Designing a nanobody against a META domain protein from Hydrogenophaga

A protein surface built from beta strands and their flanking loops poses an awkward chemical problem: nonpolar side chains lie among polar ones, and a binder must cover the former without leaving the latter short of hydrogen bonds. The target here, a META domain-containing protein from Hydrogenophaga, offered such a surface to a 115-residue nanobody (VHH).

Target sequence: MKTLSVVLGLSAVLAGCGHQPQSLPTLASLQALPGTQWVPADPALALLPLGQRPELQFVSPTQVIGHSGCNRFAGALHLGGGGLQMGPLAGTRRACTDELMVVESRVLRALDATRGGRLEPGQLVLLDARGAELMRWVQRH

Starting nanobody: QVQLQESGGGLVQPGGSLRLSCAASGSHRTKPAHGWYRQPPGKQREWVATIVSDDQTEYADSVKGRFAISRDNAKNTVYLQMNDLKPEDTAVYYCNALKWMWNSWGQGTQVTVSS

The predicted pose of the binder on its target:
């Protein structure tokens, strides 16, 4: 009886390594975004050092916060009618290296242009008004 | 560094009540948490409630009318009053700071609603 519990505990240890982005379930709808946090899928952005890595965090149905690679930002979140829109975004205004300013511009333009989202296992794809992919994000646990 | 500590969870029968607390430790310059989240067994963490100002609160549809978020600024503490609890409210409950950036999540406080 008690030995079966120990065996299950050992199995849980092995499964811990497998719960990275590929094992996270697909969110049921965009309405489930509040409480979730995201980093870019692009390895060139995702592997940037802490403080330089873009981040996106859905705080509530009406609020988003994040990091552009250079500056922190916050703004309105609008979820409704199957849509996803963020902005206006306001943030800190420090200057960074030219490379990080390019990263910031890429991130902020994608967020500003977002009108929808496609949900995939462990991923959020930001879409423009025509449904074209703007940027992919991987959920952090 | 500031840490947030959740407390007040426990085992309760359906229809019962609990009051959760979220206290900040460390720096006095850090605002207390402005939001509650929960992770049901086998599911992802989901948003429960946010307090934007003393008069402006937001709730997930599943808890509206049953849960109330409040803040005691003198104690740097945020509360979640949970009434008319249901089995589907069973989860680990977390608070977090919402201003500009989330830090890592704490261990939370377990709420179990069991018939």
């Amino acid at each position: 009886m008690k030995t079966l519990s120990v065996v299950l505990g050992l199995s849980a240890v092995l499964a811990g390594c497998g719960h990275q982005p590929q094992s996270l379930p697909t969110l049921a709808s965009l309405q489930a975004l509040p409480g979730t946090q995201w980093v870019p899928a692009d390895p060139a952005l995702a592997l940037l050092p802490l403080g330089q890595r873009p981040e996106l965090q859905f705080v509530s149905p009406t609020q988003v916060i994040g990091h552009s690679g250079c500056n922190r930002f916050a703004g309105a979140l609008h979820l409704g009618g199957g849509g996803l829109q963020m902005g206006p975004l306001a943030g800190t205004r420090r200057a960074c290296t030219d490379e990080l300013m390019v990263v910031e511009s890429r991130v902020l333009r994608a967020l500003d242009a977002t009108r929808g989202g496609r949900l995939e296992p462990g991923q959020l794809v930001l879409l423009d008004a025509r449904g074209a992919e703007l940027m992919r994000w991987v959920q952090r646990h | 560094q500031v840490q947030l500590q959740e407390s007040g969870g426990g085992l309760v029968q359906p229809g019962g009540s609990l009051r959760l607390s979220c206290a900040a430790s460390g720096s006095h310059r850090t605002k207390p948490a402005h939001g509650w989240y929960r992770q049901p067994p086998g599911k992802q963490r989901e948003w429960v409630a946010t307090i934007v100002s003393d008069d402006q609160t937001e709730y997930a549809d599943s808890v509206k009318g049953r849960f109330a978020i409040s803040r005691d600024n003198a104690k740097n503490t945020v509360y979640l009053q949970m009434n008319d609890l249901k089995p589907e409210d069973t989860a680990v409950y977390y608070c977090n700071a919402l201003k500009w950036m989330w830090n890592s999540w704490g261990q939370g406080t377990q709420v179990t609603v069991s018939s």

Residues are numbered sequentially along each chain, not by an antibody scheme. All structures, and all verdicts on whether a change helped, hurt or left binding alone, came from computation rather than measurement. Each trial changed the parent, meaning the best nanobody up to that point.

In the starting model, the nanobody's framework supplied much of the interface. Its Y37 lay against target G35 and hydrogen-bonded to the backbone of target V59, its Q44 bonded to target P25 and Q139, and its W47 rested on target P34, S60 and P61.

Trial 1. E58Y/W100S/W102D altered CDR2 and CDR3. Nanobody E58 had hydrogen-bonded to target S60 and T62, W102 had rested against target Q37, and W100 had no stable partner. The predicted effect was strongly negative. The variant could not be placed reliably on the target, so the cost of losing the hydrogen bonds could not be separated from that of losing two indole rings.

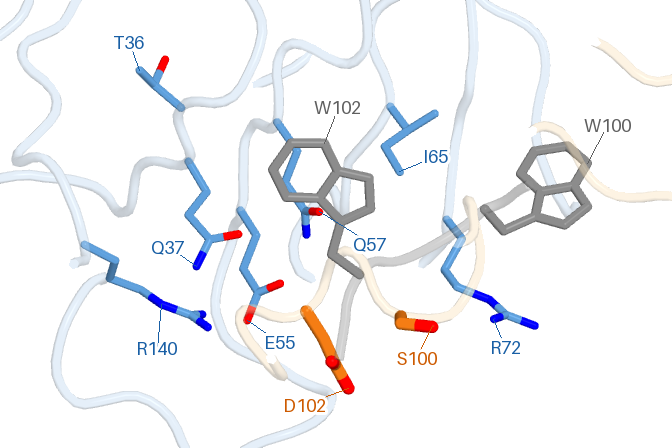
Nanobody changes W102D and W100S, overlaid on the parent's pose near target Q37, I65 and R72, with old side chains gray, new ones orange and target residues blue. Each close-up shows one of several predicted models, with close polar atoms joined by dashes; only those that persist from model to model count as bonds in the text.

Trial 2. L98Y/W100L/W102D stayed within CDR3, replacing the leucine that contacted target V59, the unengaged W100 and the tryptophan beside target Q37. It was predicted to destabilize the complex severely. No dependable pose emerged to show which change was responsible.

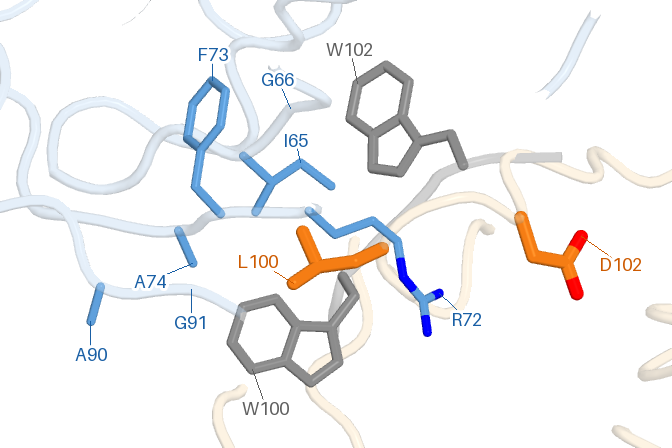
W100L and W102D overlaid on the parent's pose, with target I65, R72, F73 and A74.

Trial 3. W100K/M101F/W102D replaced both tryptophans and the methionine between them, which had only grazed target E55, Q57, I65, H67 and R72. Again the predicted effect was large and negative, with no credible binding mode. Putting two charges into a nonpolar stretch may have upset the loop, and the phenylalanine could not be judged separately.

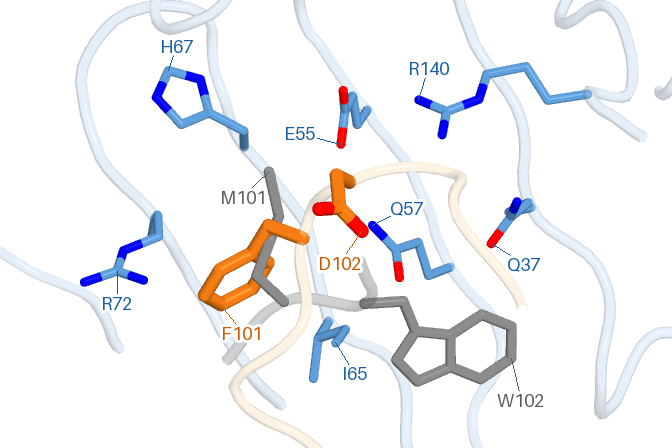
M101F and W102D overlaid on the parent's pose, with target Q37, Q57, I65 and R72.

Trial 4. E58N/W102H put a neutral amide in place of the carboxylate bonded to target S60 and T62, and a smaller ring in place of the indole on target Q37. Even these moderate changes were predicted to destabilize the complex greatly, leaving its geometry uncertain. The starting pose may have had few contacts to spare.

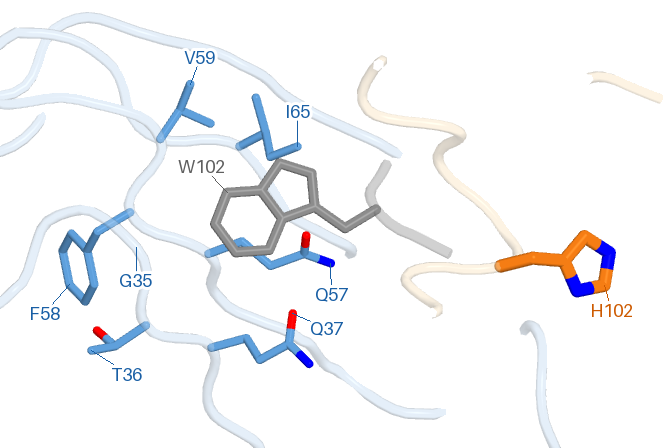
W102H overlaid on the parent's pose, with target Q37, Q57 and V59.

Trial 5. W100Y/W102E kept an aromatic ring at the unengaged position 100 and put an acid where the indole had met target Q37. The predicted effect was heavily negative, and the pose was again unresolved. Every variant so far had lost W102, which suggested that this parent relied on it, although it was never changed alone.

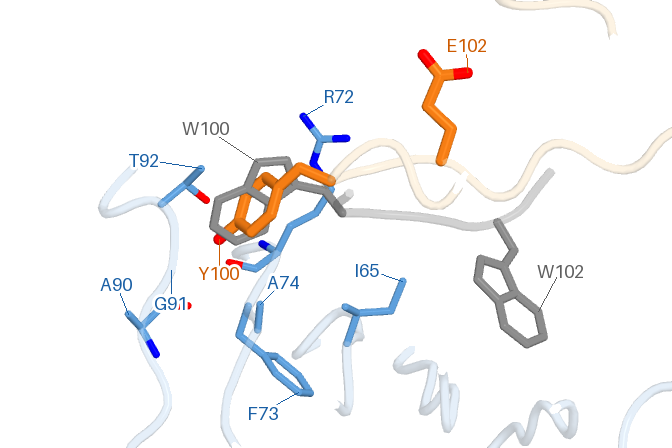
W100Y and W102E overlaid on the parent's pose, with target I65, R72, A74 and T92.

Trial 6. V52E/M101F/N103L changed two nanobody residues with no persistent contact, V52 and N103, along with the loosely engaged M101. This combination was predicted to stabilize the complex greatly, and it became the parent. The pose shifted: F101 settled against target R72 and T92, L103 covered target V59 and I65, and E52 brushed target T62 and Q63. Nanobody L98 also reached target Q63, while E58 lost its bond to target T62. The gain probably came from better nonpolar packing, since leucine suits a valine and isoleucine patch and a phenyl ring can lie along an arginine, but no single change was isolated.

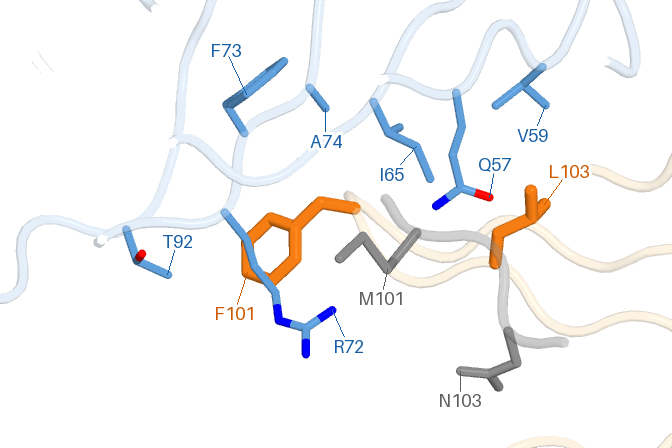
M101F and N103L, with the old nanobody overlaid on the new pose, near target V59, I65, R72 and T92.

Trial 7. E52N/F101Q put amides in place of the glutamate near target T62 and Q63 and the ring on target R72 and T92. The predicted effect was negative. N52 found no lasting partner, and Q101 merely skimmed target Q57 and R72. As the pose moved, nanobody E58 regained target T62 and W102 lay against target Q37 and V39, but L98 lost target Q63 and I65, and L103 lost target V59. The ring may therefore have helped seat the neighboring leucines.

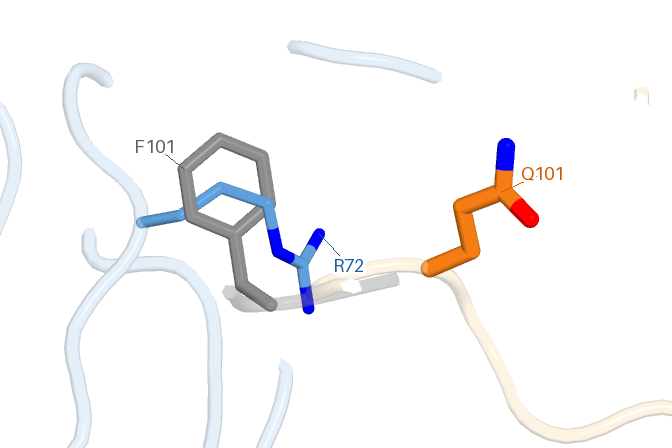
F101Q beside target R72, with the old nanobody overlaid on the new pose.

Trial 8. L98F/F101T enlarged the leucine spanning target V59, Q63 and I65 and shrank the residue lying on target R72 and T92. The pair was predicted to destabilize the complex markedly. In a shifted pose, F98 reached only target V59, and T101 made a backbone hydrogen bond to target R72 without the ring's packing. Nanobody L103 left target V59 for Q57, while W100 and W105 picked up target T92 and Q37, respectively. These scattered contacts apparently could not replace the close fit over the strands.

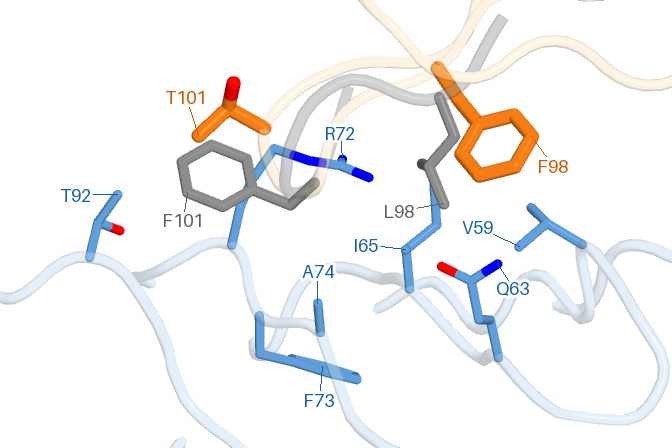
F101T and L98F with target V59, Q63, I65, R72 and T92.

Trial 9. L98R/F101Y put a charge at the position covering target V59, Q63 and I65, and added a hydroxyl to the ring on target R72 and T92. A large negative effect was predicted, and no trustworthy pose remained. Arginine on a mostly nonpolar patch seemed the likelier cause, though the tyrosine could not be cleared.

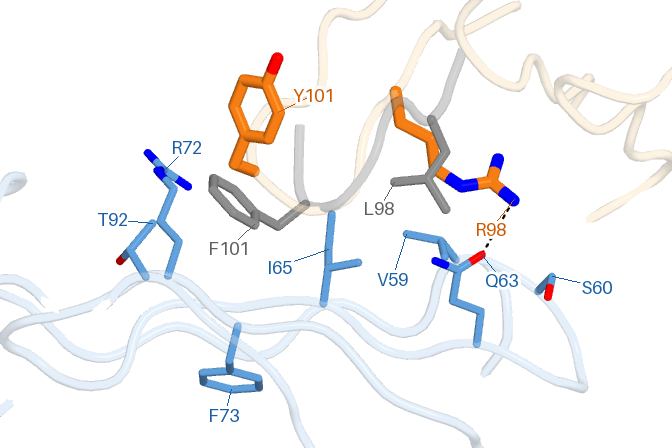
F101Y and L98R with target V59, Q63, I65, R72 and T92.

Trial 10. E52H/L98T/W100I changed the same leucine and two lightly engaged residues, E52 near target T62 and Q63, and W100 near target I65 and A74. The variant was predicted to destabilize the complex sharply and had no well-defined placement. Threonine was plausibly too short and polar to stand in for leucine, but either other change could have contributed.

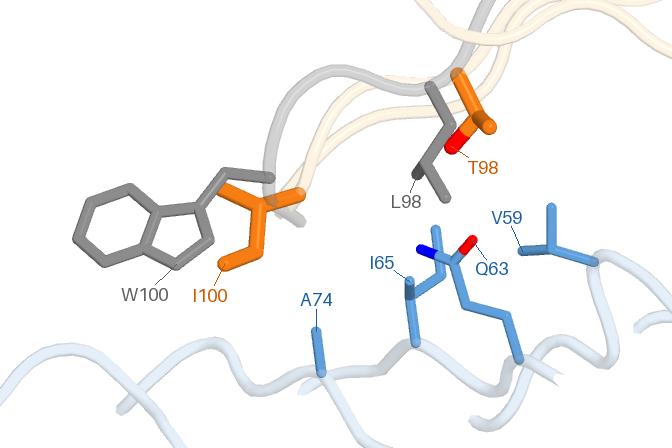
W100I and L98T with target V59, Q63, I65 and A74.

Trial 11. E58Y/W102D repeated two changes from trial 1, now in a parent whose E58 had no steady partner and whose W102 lay against target R72. The predicted effect was positive, and both changes were carried forward. Y58 packed against target T62, and D102 formed a salt bridge with target R72. Nanobody Q44 traded its bond to the backbone of target P25 for contact with target L24. The contrast with trial 1 probably reflected context: the shifted pose had brought position 102 to a positive charge and left the acid at 58 idle. This variant also kept W100.

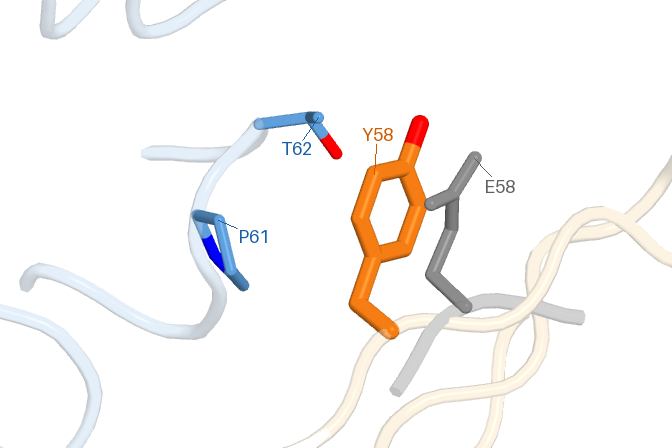
E58Y beside target P61 and T62.

Trial 12. E52P/F101R/D102T replaced three residues that were now well engaged. E52 had hydrogen-bonded to target T62, F101 had nestled among target I65, R72, F73 and T92 with a backbone bond to R72, and D102 had made the salt bridge. The predicted effect was profoundly negative, with no reliable pose. Removing both acids and placing a positive charge beside the target's arginine offered a likely explanation.

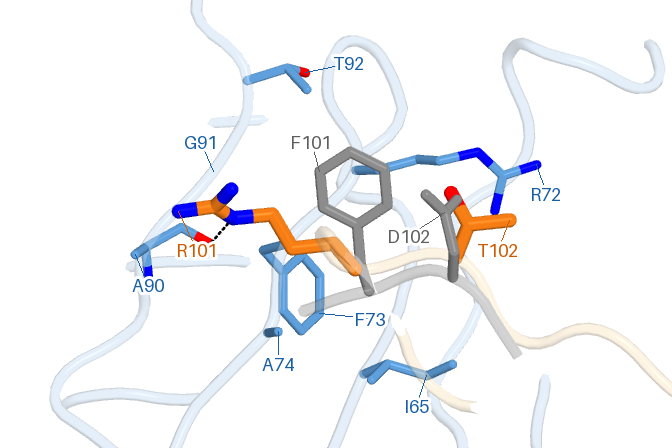
F101R and D102T with target I65, R72, F73 and T92.

Trial 13. Y58I/L98I put isoleucines in place of the tyrosine on target T62 and the leucine on target V59, Q63 and I65. Both were predicted, taken together, to destabilize the complex substantially. I58 only grazed target S60, P61 and T62, and I98 retained just target V59. The shifted pose gained bonds from nanobody Q44 and W47 to the target backbone, but lost the salt bridge, the E52 hydrogen bond and the packing of nanobody T50 on target S60. Shape seemed to matter as well as hydrophobicity, since isoleucine branches closer to the backbone than either residue it replaced.

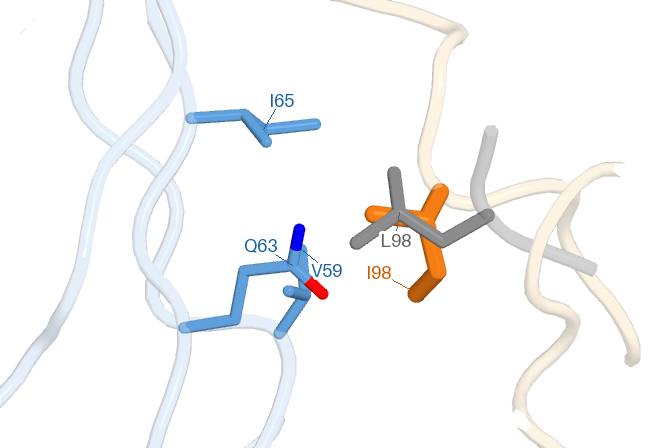
L98I with target V59, Q63 and I65.

Trial 14. R29S/A33S introduced two serines into CDR1, where R29 had no regular contact and A33 lay just within reach of target Q63. They were predicted to stabilize the complex and entered the parent. S33 hydrogen-bonded to target Q63, while S29 remained unengaged. A small hydroxyl meeting a nearby amide was the simplest explanation, although an indirect benefit from removing the arginine remained possible.

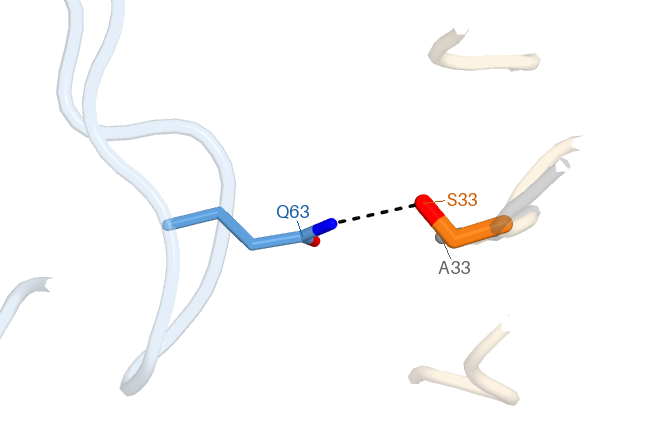
A33S beside target Q63.

Trial 15. K31I/H34L/D54N changed three nanobody residues in CDR1 and CDR2, none in steady contact with the target. The predicted effect was essentially neutral, and the parent was retained. The new side chains also stayed clear of the target, which probably explained the indifference. Added contacts from nanobody Q44 to target H141 and from Y58 to target P61 brought no evident benefit.

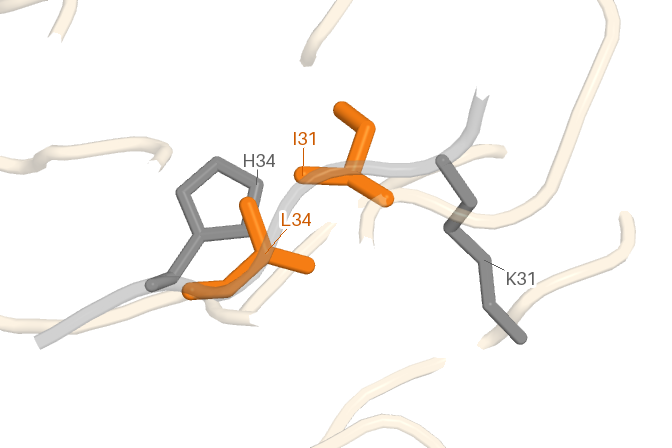
K31I and H34L, with no target residue close enough to be drawn.

Trial 16. W100N/D102E removed the indole that by now lay on target G91 and T92, and lengthened the acid paired with target R72 by one methylene. The predicted effect was strongly negative. Neither new residue held a contact, although nanobody F101 spread onto target A74, A90 and G91. Keeping the charge was not enough to keep the salt bridge, either because glutamate fitted poorly or because the loop needed the tryptophan's support.

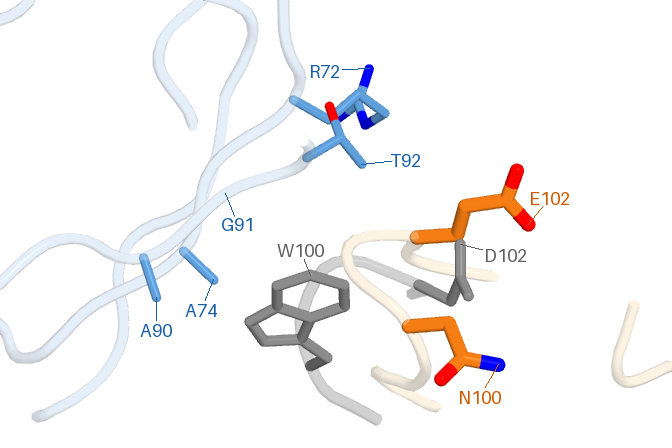
W100N and D102E with target R72, A74, A90, G91 and T92.

The best design was that of trial 14, carrying R29S/A33S/V52E/E58Y/M101F/W102D/N103L. It was predicted to bind far better than the start, and its interface was modelled with confidence.

Final nanobody: QVQLQESGGGLVQPGGSLRLSCAASGSHSTKPSHGWYRQPPGKQREWVATIESDDQTYYADSVKGRFAISRDNAKNTVYLQMNDLKPEDTAVYYCNALKWFDLSWGQGTQVTVSS

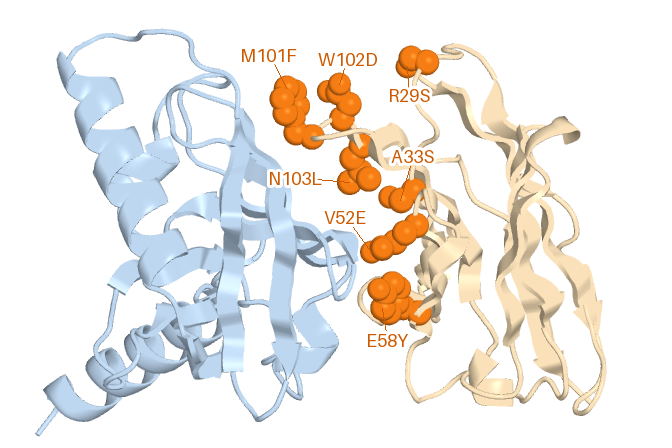
The whole final complex, with the target pale blue, the nanobody pale orange and the side chains that differ from the start as orange spheres.

The predictions favored a CDR3 fitted closely to the target's strands: leucines at 98 and 103 over target V59 and I65, tryptophan at 100 on target G91 and T92, phenylalanine at 101 among target I65, R72, F73 and T92, and aspartate at 102 paired with target R72. Beside this core, they favored nanobody S33 bonding to target Q63, and E52 and Y58 meeting target T62. Framework residues Y37, Q44 and W47 held the rest of the site, though they were never varied.

Because changes always came in groups, these preferences were inferred rather than isolated. The predictions argued against reshaping L98, putting polar or positive side chains at 101, or giving up W100. They tolerated changes at the unengaged positions 31, 34 and 54, and favored aspartate at 102 only in a design where the surrounding nonpolar residues held it beside the target's arginine.